This case concerns a thioesterase superfamily protein from Candidatus Omnitrophota and a nanobody directed against it.

Target sequence: MDSHTIDIRVRYADTDQMGVVYYSNYLVWFEIARTEFFRAIGMEYKKIEEERCIYLPVVEVYCRYKKPAKYDDNIFITTKVKEIGDSKIIFEYEIKKEDRIITIGNTTHVFINKEGKLIPIPEDIKQKLK

Starting nanobody: QVQLVESGGGLVQAGGSLRLSCTASGRISGIEEYAWFRQAPGKERDRVSAIRRKDGRTWYHDSVKGRFTISRDNAKNTVYLQMNSLKPEDTAVYYCAAAVLIDEELNSVMIYWGQGTQVTVSS

Here is the predicted structure of the unmutated complex.
Amino acid sequence: MDSHTIDIRVRYADTDQMGVVYYSNYLVWFEIARTEFFRAIGMEYKKIEEERCIYLPVVEVYCRYKKPAKYDDNIFITTKVKEIGDSKIIFEYEIKKEDRIITIGNTTHVFINKEGKLIPIPEDIKQKLK
Amino acid sequence: QVQLVESGGGLVQAGGSLRLSCTASGRISGIEEYAWFRQAPGKERDRVSAIRRKDGRTWYHDSVKGRFTISRDNAKNTVYLQMNSLKPEDTAVYYCAAAVLIDEELNSVMIYWGQGTQVTVSS
Repeated sequence: MDSHTIDIRVRYADTDQMGVVYYSNYLVWFEIARTEFFRAIGMEYKKIEEERCIYLPVVEVYCRYKKPAKYDDNIFITTKVKEIGDSKIIFEYEIKKEDRIITIGNTTHVFINKEGKLIPIPEDIKQKLK
Repeated sequence: QVQLVESGGGLVQAGGSLRLSCTASGRISGIEEYAWFRQAPGKERDRVSAIRRKDGRTWYHDSVKGRFTISRDNAKNTVYLQMNSLKPEDTAVYYCAAAVLIDEELNSVMIYWGQGTQVTVSS
């Protein structure tokens, strides 16, 4: 199982007035990390949606915030596939600051078509995720 | 365990206004934060605004700052998004989200959201 790591510098725009990152902002970071994970394995969200009309909406997010991320932190986000189901996929994210884990998250996605109906994961996509 | 129902979307001309509402039900005692996200066709879901339930502190994406206002009514478990000076670029499905603290010791949060409401801004 391959993983992919990116780094992000926490900006003031990501934080409240005390320099602490909002819970919902981690979703933005997970999305960025997941997009780069797909790129690293040769799959691009944009092509899957535009050319194949296959969509991967997030239906569930779990986060454990062990320590807050703060303005000007340099954080590393590691993405991996936690589980592959018939029509769903679970990604796991590990966020580190100064080599210590500060956040662990999961996003659950379902595969749907343009009409919003659930579809099985295409075999070519399954093979790339394995 | 938490259901979110959005309302207030529709078709409006550029420069117009809409007010979105989102009511939370179910196991709502742990809600810490509400947020609005939007998703335009062919694009990823973007965070628009957020509000902390207890103290009402707000956050806005730069693209909506000064035009959109988030607010909440804790007695009704409802969050609102007042959208003024609407532009065609604001056209999207808008999703309400709630971050729910599910384990205080672990500081574990589950995030729920609704089915979305369509906002269409014609030029």

The complexes were predicted by computer and each change was judged from those predictions, so neither structures nor outcomes were measured; residues are numbered sequentially along each chain, not by an antibody scheme.

The first step combined A50Q and R57K, both in the binder's CDR2. In the starting design Ala50 only grazed the target's Ser24, while Arg57 formed a salt bridge with the target's Asp16. With A50Q and R57K together, the binder was predicted to bind the target less tightly, and the starting design remained the running best. The variant could not be placed with confidence, so its new contacts are unknown. Lysine keeps the positive charge at position 57, so lost charge is an unlikely cause; the bulk of Gln50 may have contributed, but the pair was not separated.

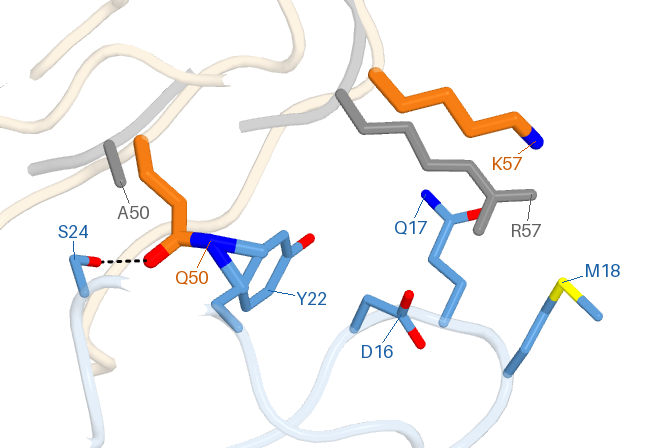
The binder changes A50Q and R57K near the target's Asp16, Gln17, Met18, Tyr22 and Ser24, with the old side chains in gray, the new ones in orange and the target's residues in blue. In every panel, a dashed line is a polar contact in that particular model; some don't hold up in repeat predictions, and the text doesn't count them.

The next step paired V109F with I111V, in the binder's CDR3. Val109 packed against the target's Tyr23 and Tyr65 and shared a backbone-to-backbone hydrogen bond with Cys63. Ile111 packed against Leu27 and Val61 and made the same kind of bond with Val61. Once both changes were adopted, the model expected the target to be held more tightly, and the pair entered the running best. Phe109 and Val111 kept all the contacts of their predecessors. A plausible reason is that the phenylalanine ring offers the two tyrosines a larger aromatic surface, though the share owed to I111V is unknown.

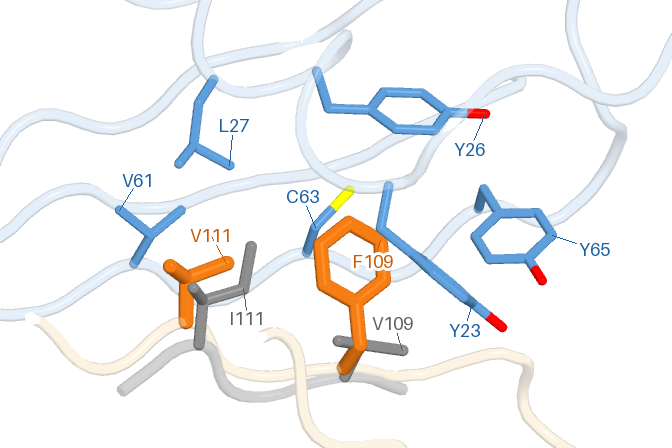
The binder changes V109F and I111V beside the target's Tyr23, Tyr26, Leu27, Val61, Cys63 and Tyr65.

R52N and M110D were then made together. The binder's Arg52, in CDR2, packed against the target's Asp16 and Tyr22 and formed a salt bridge with Asp16. Met110, in CDR3, lay against Glu60 and Tyr62. Per the model, binding moved sharply downward relative to the running best, which stayed as it was. No reliable pose was obtained. Charge offers a reasonable explanation: Asn52 cannot form a salt bridge with Asp16, and Asp110 would bring a negative charge towards Glu60. Which change did more harm cannot be told.

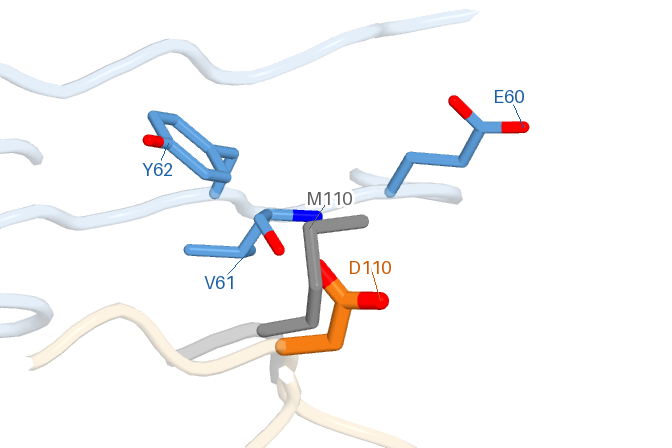
The binder change M110D near the target's Glu60, Val61 and Tyr62.

The following step joined I31L, in CDR1, to A99F, in CDR3. The binder's Ile31 had no steady contact with the target, and Ala99 only brushed Tyr23. Carrying both changes, the binder was predicted to bind the target more readily, and both were kept in the running best. Leu31 still lacked a steady contact, whereas Phe99 packed against the target's Tyr23, Ser24 and Leu27. The larger hydrophobic side chain probably filled space that alanine had left open, although I31L was not tested apart from it.

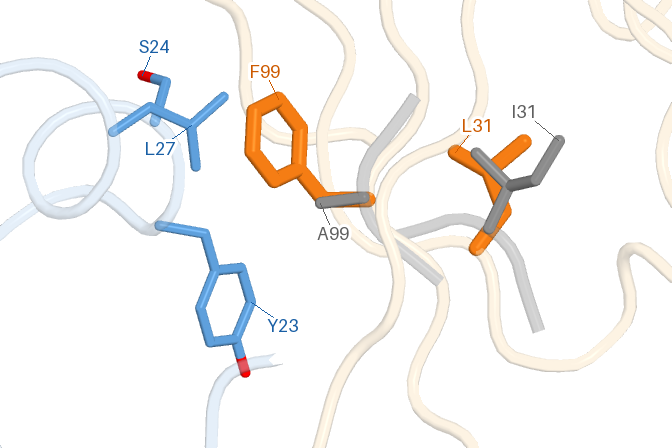
The binder changes A99F and I31L, with the target's Tyr23, Ser24 and Leu27.

L106E was tried alone. The binder's Leu106, in CDR3, packed against the target's Arg64. In complex with the target, the L106E variant was predicted to be neutral in affinity, and the running best kept its leucine. Glu106 made only slight contact with Arg64 and Tyr65. The attraction between glutamate and arginine may have made up for the lost packing, but the model showed no definite salt bridge.

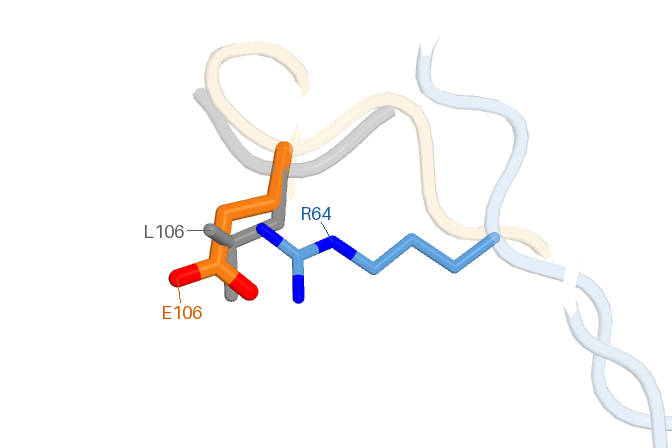
The binder change L106E near the target's Arg64.

R52L was next combined with V111Y. The binder's Arg52 still held the target's Asp16 by a salt bridge and packed against Tyr22; Val111 packed against Leu27 and Val61 and kept its backbone bond to Val61. With both changes, the binder appeared in the predictions to bind the target far less tightly, and neither was kept. Leu52 touched only Tyr22. Tyr111 retained the backbone bond, reached Ser24 and Leu27, and hydrogen-bonded to the backbone of Ser24, but no longer packed against Val61. The binder's Arg57 took up a salt bridge with Asp16, so loss of that charge pairing is not a full explanation; the bulk of Tyr111 may have disturbed a close fit.

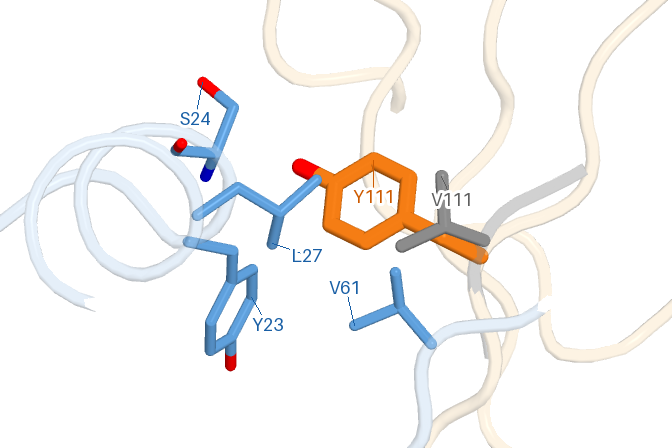
The binder change V111Y among the target's Tyr23, Ser24, Leu27 and Val61.

F99V and S108W came together, both in CDR3. The binder's Phe99 packed against the target's Tyr23, Ser24 and Leu27, while Ser108 packed against Tyr62 and hydrogen-bonded to it. Should this pair be adopted, the prediction was that the target would be held more weakly, and the running best was unchanged. Val99 kept only Tyr23. Trp108 spread over Tyr62, Cys63, Arg64 and Ile104, yet the binder's Arg47, Asn107 and Phe109 each lost a packing contact. The smaller side chain at position 99 may have cost more than the tryptophan gained, but the step does not separate them.

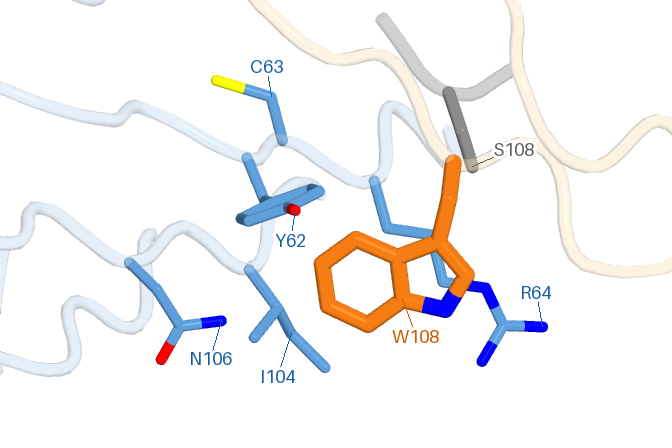
The binder change S108W near the target's Tyr62, Cys63, Arg64, Ile104 and Asn106.

S108T tested the same CDR3 position more gently, again starting from a serine that packed against the target's Tyr62 and hydrogen-bonded to it. Per the model, binding moved neither up nor down, and serine stayed in the running best. Thr108 still packed against Tyr62 but lost the hydrogen bond, and the binder's Ile102 lost its own packing there. The two side chains are similar in size and polarity, which may be why so little changed.

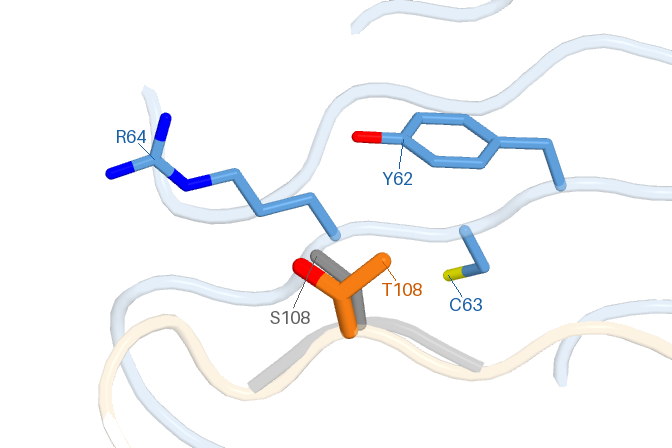
The binder change S108T with the target's Tyr62, Cys63 and Arg64.

F99K replaced the binder's CDR3 phenylalanine, which packed against the target's Tyr23, Ser24 and Leu27. With lysine there, the binder was predicted to bind the target much less readily, and Phe99 was retained. The model gave no trustworthy pose for the variant. A charged side chain is probably a poor substitute for a hydrophobic ring beside a tyrosine and a leucine.

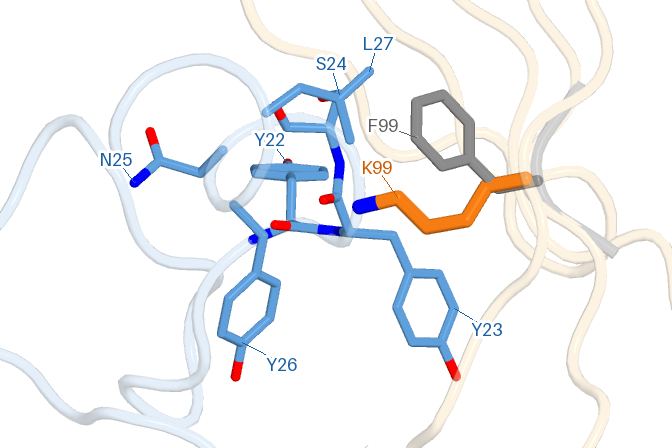
The binder change F99K, laid onto the earlier design's pose, around the target's Tyr22, Tyr23, Ser24, Asn25, Tyr26 and Leu27.

R57H returned to CDR2. In the running best the binder's Arg57 packed against the target's Asp16 and Gln17 and hydrogen-bonded to Gln17. In complex with the target, the R57H variant was predicted to be affinity-enhancing, and His57 was carried forward. It packed against Gln17 alone, while the binder's Ser108 gained packing on Arg64. These contacts do not account for the gain, though they suggest that a full positive charge is not required here while Arg52 still pairs with Asp16.

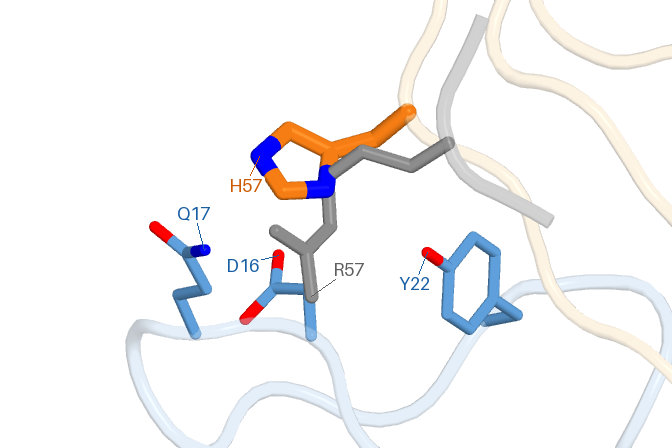
The binder change R57H near the target's Asp16, Gln17 and Tyr22.

E32R reversed a charge in CDR1, where the binder's Glu32 only skimmed the target's Tyr23. With E32R, the binder appeared in the model to bind the target more tightly, and Arg32 joined the running best. It too merely skimmed Tyr23. The change of charge is the likeliest source of the benefit, but no charged partner was seen.

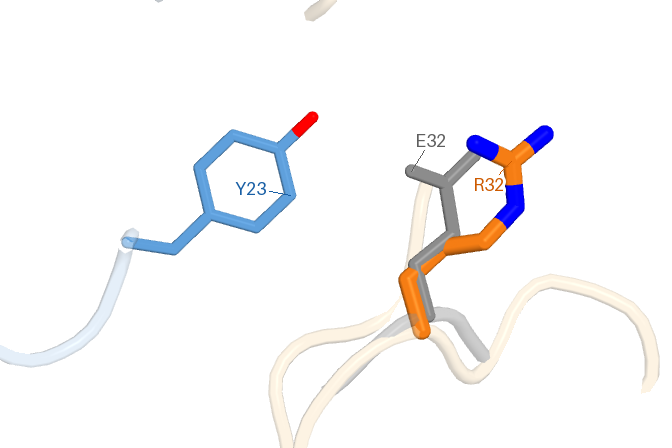
The binder change E32R beside the target's Tyr23.

E33L altered the neighbouring CDR1 residue. The binder's Glu33 packed against the target's Tyr22 and Tyr23, and its side chain hydrogen-bonded to Ser24 and to the backbone of Tyr23 and Ser24. Should E33L be adopted, the target was predicted to be held much more weakly, so glutamate stayed. Leu33 packed against Val20 instead. Elsewhere in the binder, Arg47 lost its hydrogen bond to Ser24, and Arg52 lost both its salt bridge with Asp16 and its packing on Tyr22. Leucine's side chain cannot form hydrogen bonds, which probably explains much of the loss.

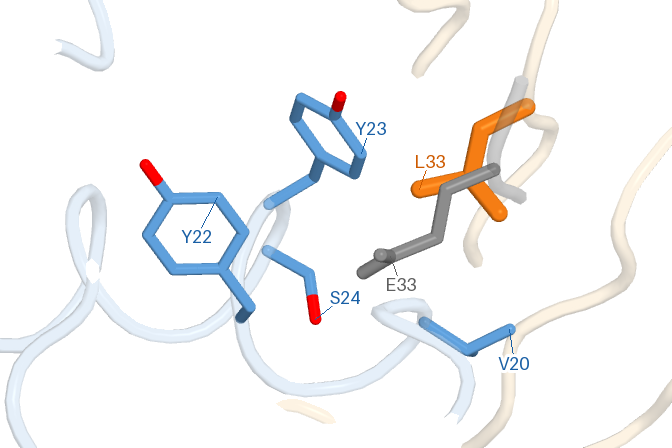
The binder change E33L among the target's Val20, Tyr22, Tyr23 and Ser24.

R32E and V111I were combined next. The binder's Arg32 grazed the target's Tyr23, and Val111 packed against Leu27 and Val61 while sharing a backbone bond with Val61. Per the model, binding fell far below that of the running best, which kept both its residues. Glu32 still grazed Tyr23; Ile111 kept Val61 and the backbone bond but lost Leu27. The restored negative charge at position 32 may have been unfavourable, though the contribution of Ile111 cannot be separated.

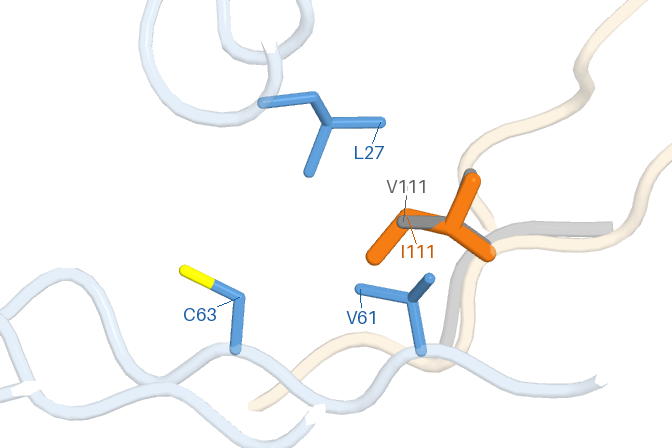
The binder change V111I near the target's Leu27, Val61 and Cys63.

R32G examined position 32 alone, where the binder's arginine touched the target's Tyr23 only lightly. With glycine, the binder was predicted to bind the target far less readily, and Arg32 remained. Gly32 made the same light contact, and the binder's Asn107, Ser108 and Phe109 even gained contacts. The listed contacts therefore do not explain the drop; the loss of arginine's positive charge may.

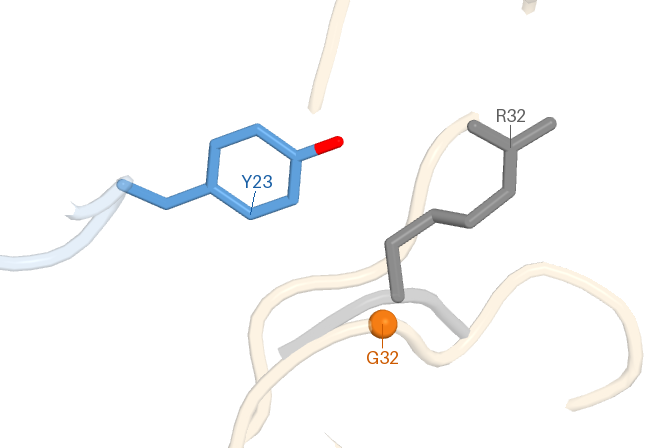
The binder change R32G beside the target's Tyr23.

F99G removed the CDR3 side chain that packed against the target's Tyr23, Ser24 and Leu27. In complex with the target, this variant was predicted to be strongly affinity-reducing, and Phe99 was kept. Gly99 barely met Tyr23, and the side chain of the binder's Asn107 lost its hydrogen bond to the backbone of Tyr65. The missing hydrophobic bulk is the likely cause.

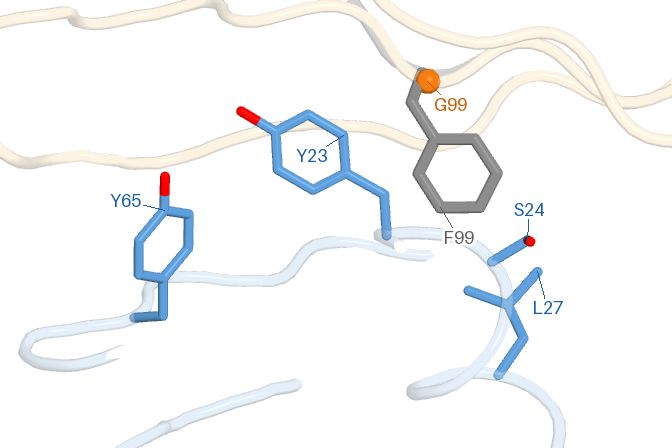
The binder change F99G with the target's Tyr23, Ser24, Leu27 and Tyr65.

A35V, in CDR1, was paired with N107D, in CDR3. The binder's Ala35 only touched the target's Ser24, while Asn107 bonded to the backbone of Tyr65 through both its own backbone and its side chain. With both changes, the binder appeared in the predictions to bind the target far less tightly, and the running best stood. Val35 packed against Ser24. Asp107 kept the backbone-to-backbone bond, but its side chain turned to Tyr23, packing and hydrogen-bonding there. The added negative charge may be unwelcome, but the extra bulk of Val35 could also matter.

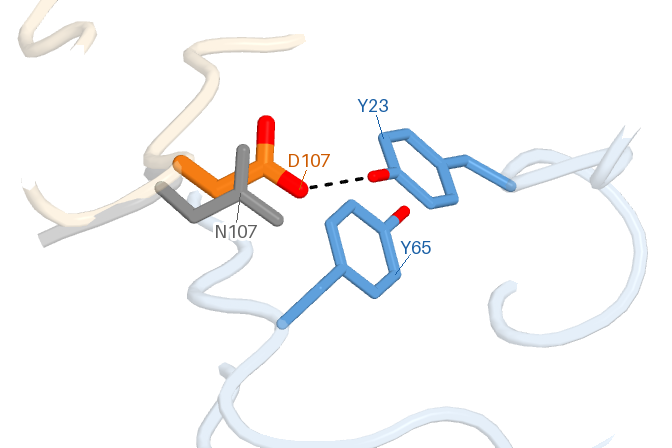
The binder change N107D near the target's Tyr23 and Tyr65.

The best design overall was therefore the one reached with E32R. It differs from the start by I31L, E32R, R57H, A99F, V109F and I111V, and its predicted binding is far better than that of the starting design.

Final nanobody: QVQLVESGGGLVQAGGSLRLSCTASGRISGLREYAWFRQAPGKERDRVSAIRRKDGHTWYHDSVKGRFTISRDNAKNTVYLQMNSLKPEDTAVYYCAAFVLIDEELNSFMVYWGQGTQVTVSS

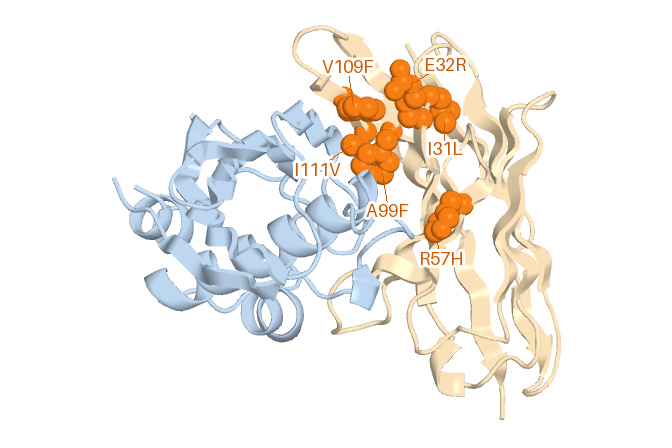
The whole final complex, with the target in pale blue, the binder in pale orange and the side chains that differ from the start shown as orange spheres.

Taken together, the predictions favor a binder that presents a hydrophobic, preferably aromatic side chain at position 99 to the target's Tyr23, Ser24 and Leu27. Phenylalanine served there; lysine and glycine were strongly disfavored, and valine fared worse alongside S108W. At position 33 they favor glutamate, whose hydrogen bonds to Tyr23 and Ser24 leucine could not replace. Arginine is favored at position 32, although its contacts do not show why. Arg52 appears valuable as the partner of Asp16, but both of its replacements were tested with a second change.

Along the target's strand from Val61 to Tyr65, the binder's residues 107, 109 and 111 supply backbone hydrogen bonds. Phe109 and Val111 suit the final design, and Asn107 is best left alone, with the caution that changes at these positions were always tested in pairs. Positions 106 and 108 tolerated L106E and S108T, and position 57 accepted histidine in place of arginine. What the predictions advise against is charge or lost bulk at position 99, loss of the polar group at 33, and loss of the positive charge at 32. More tentatively, they also caution against a negative charge at 110, near Glu60, and a bulky tyrosine at 111.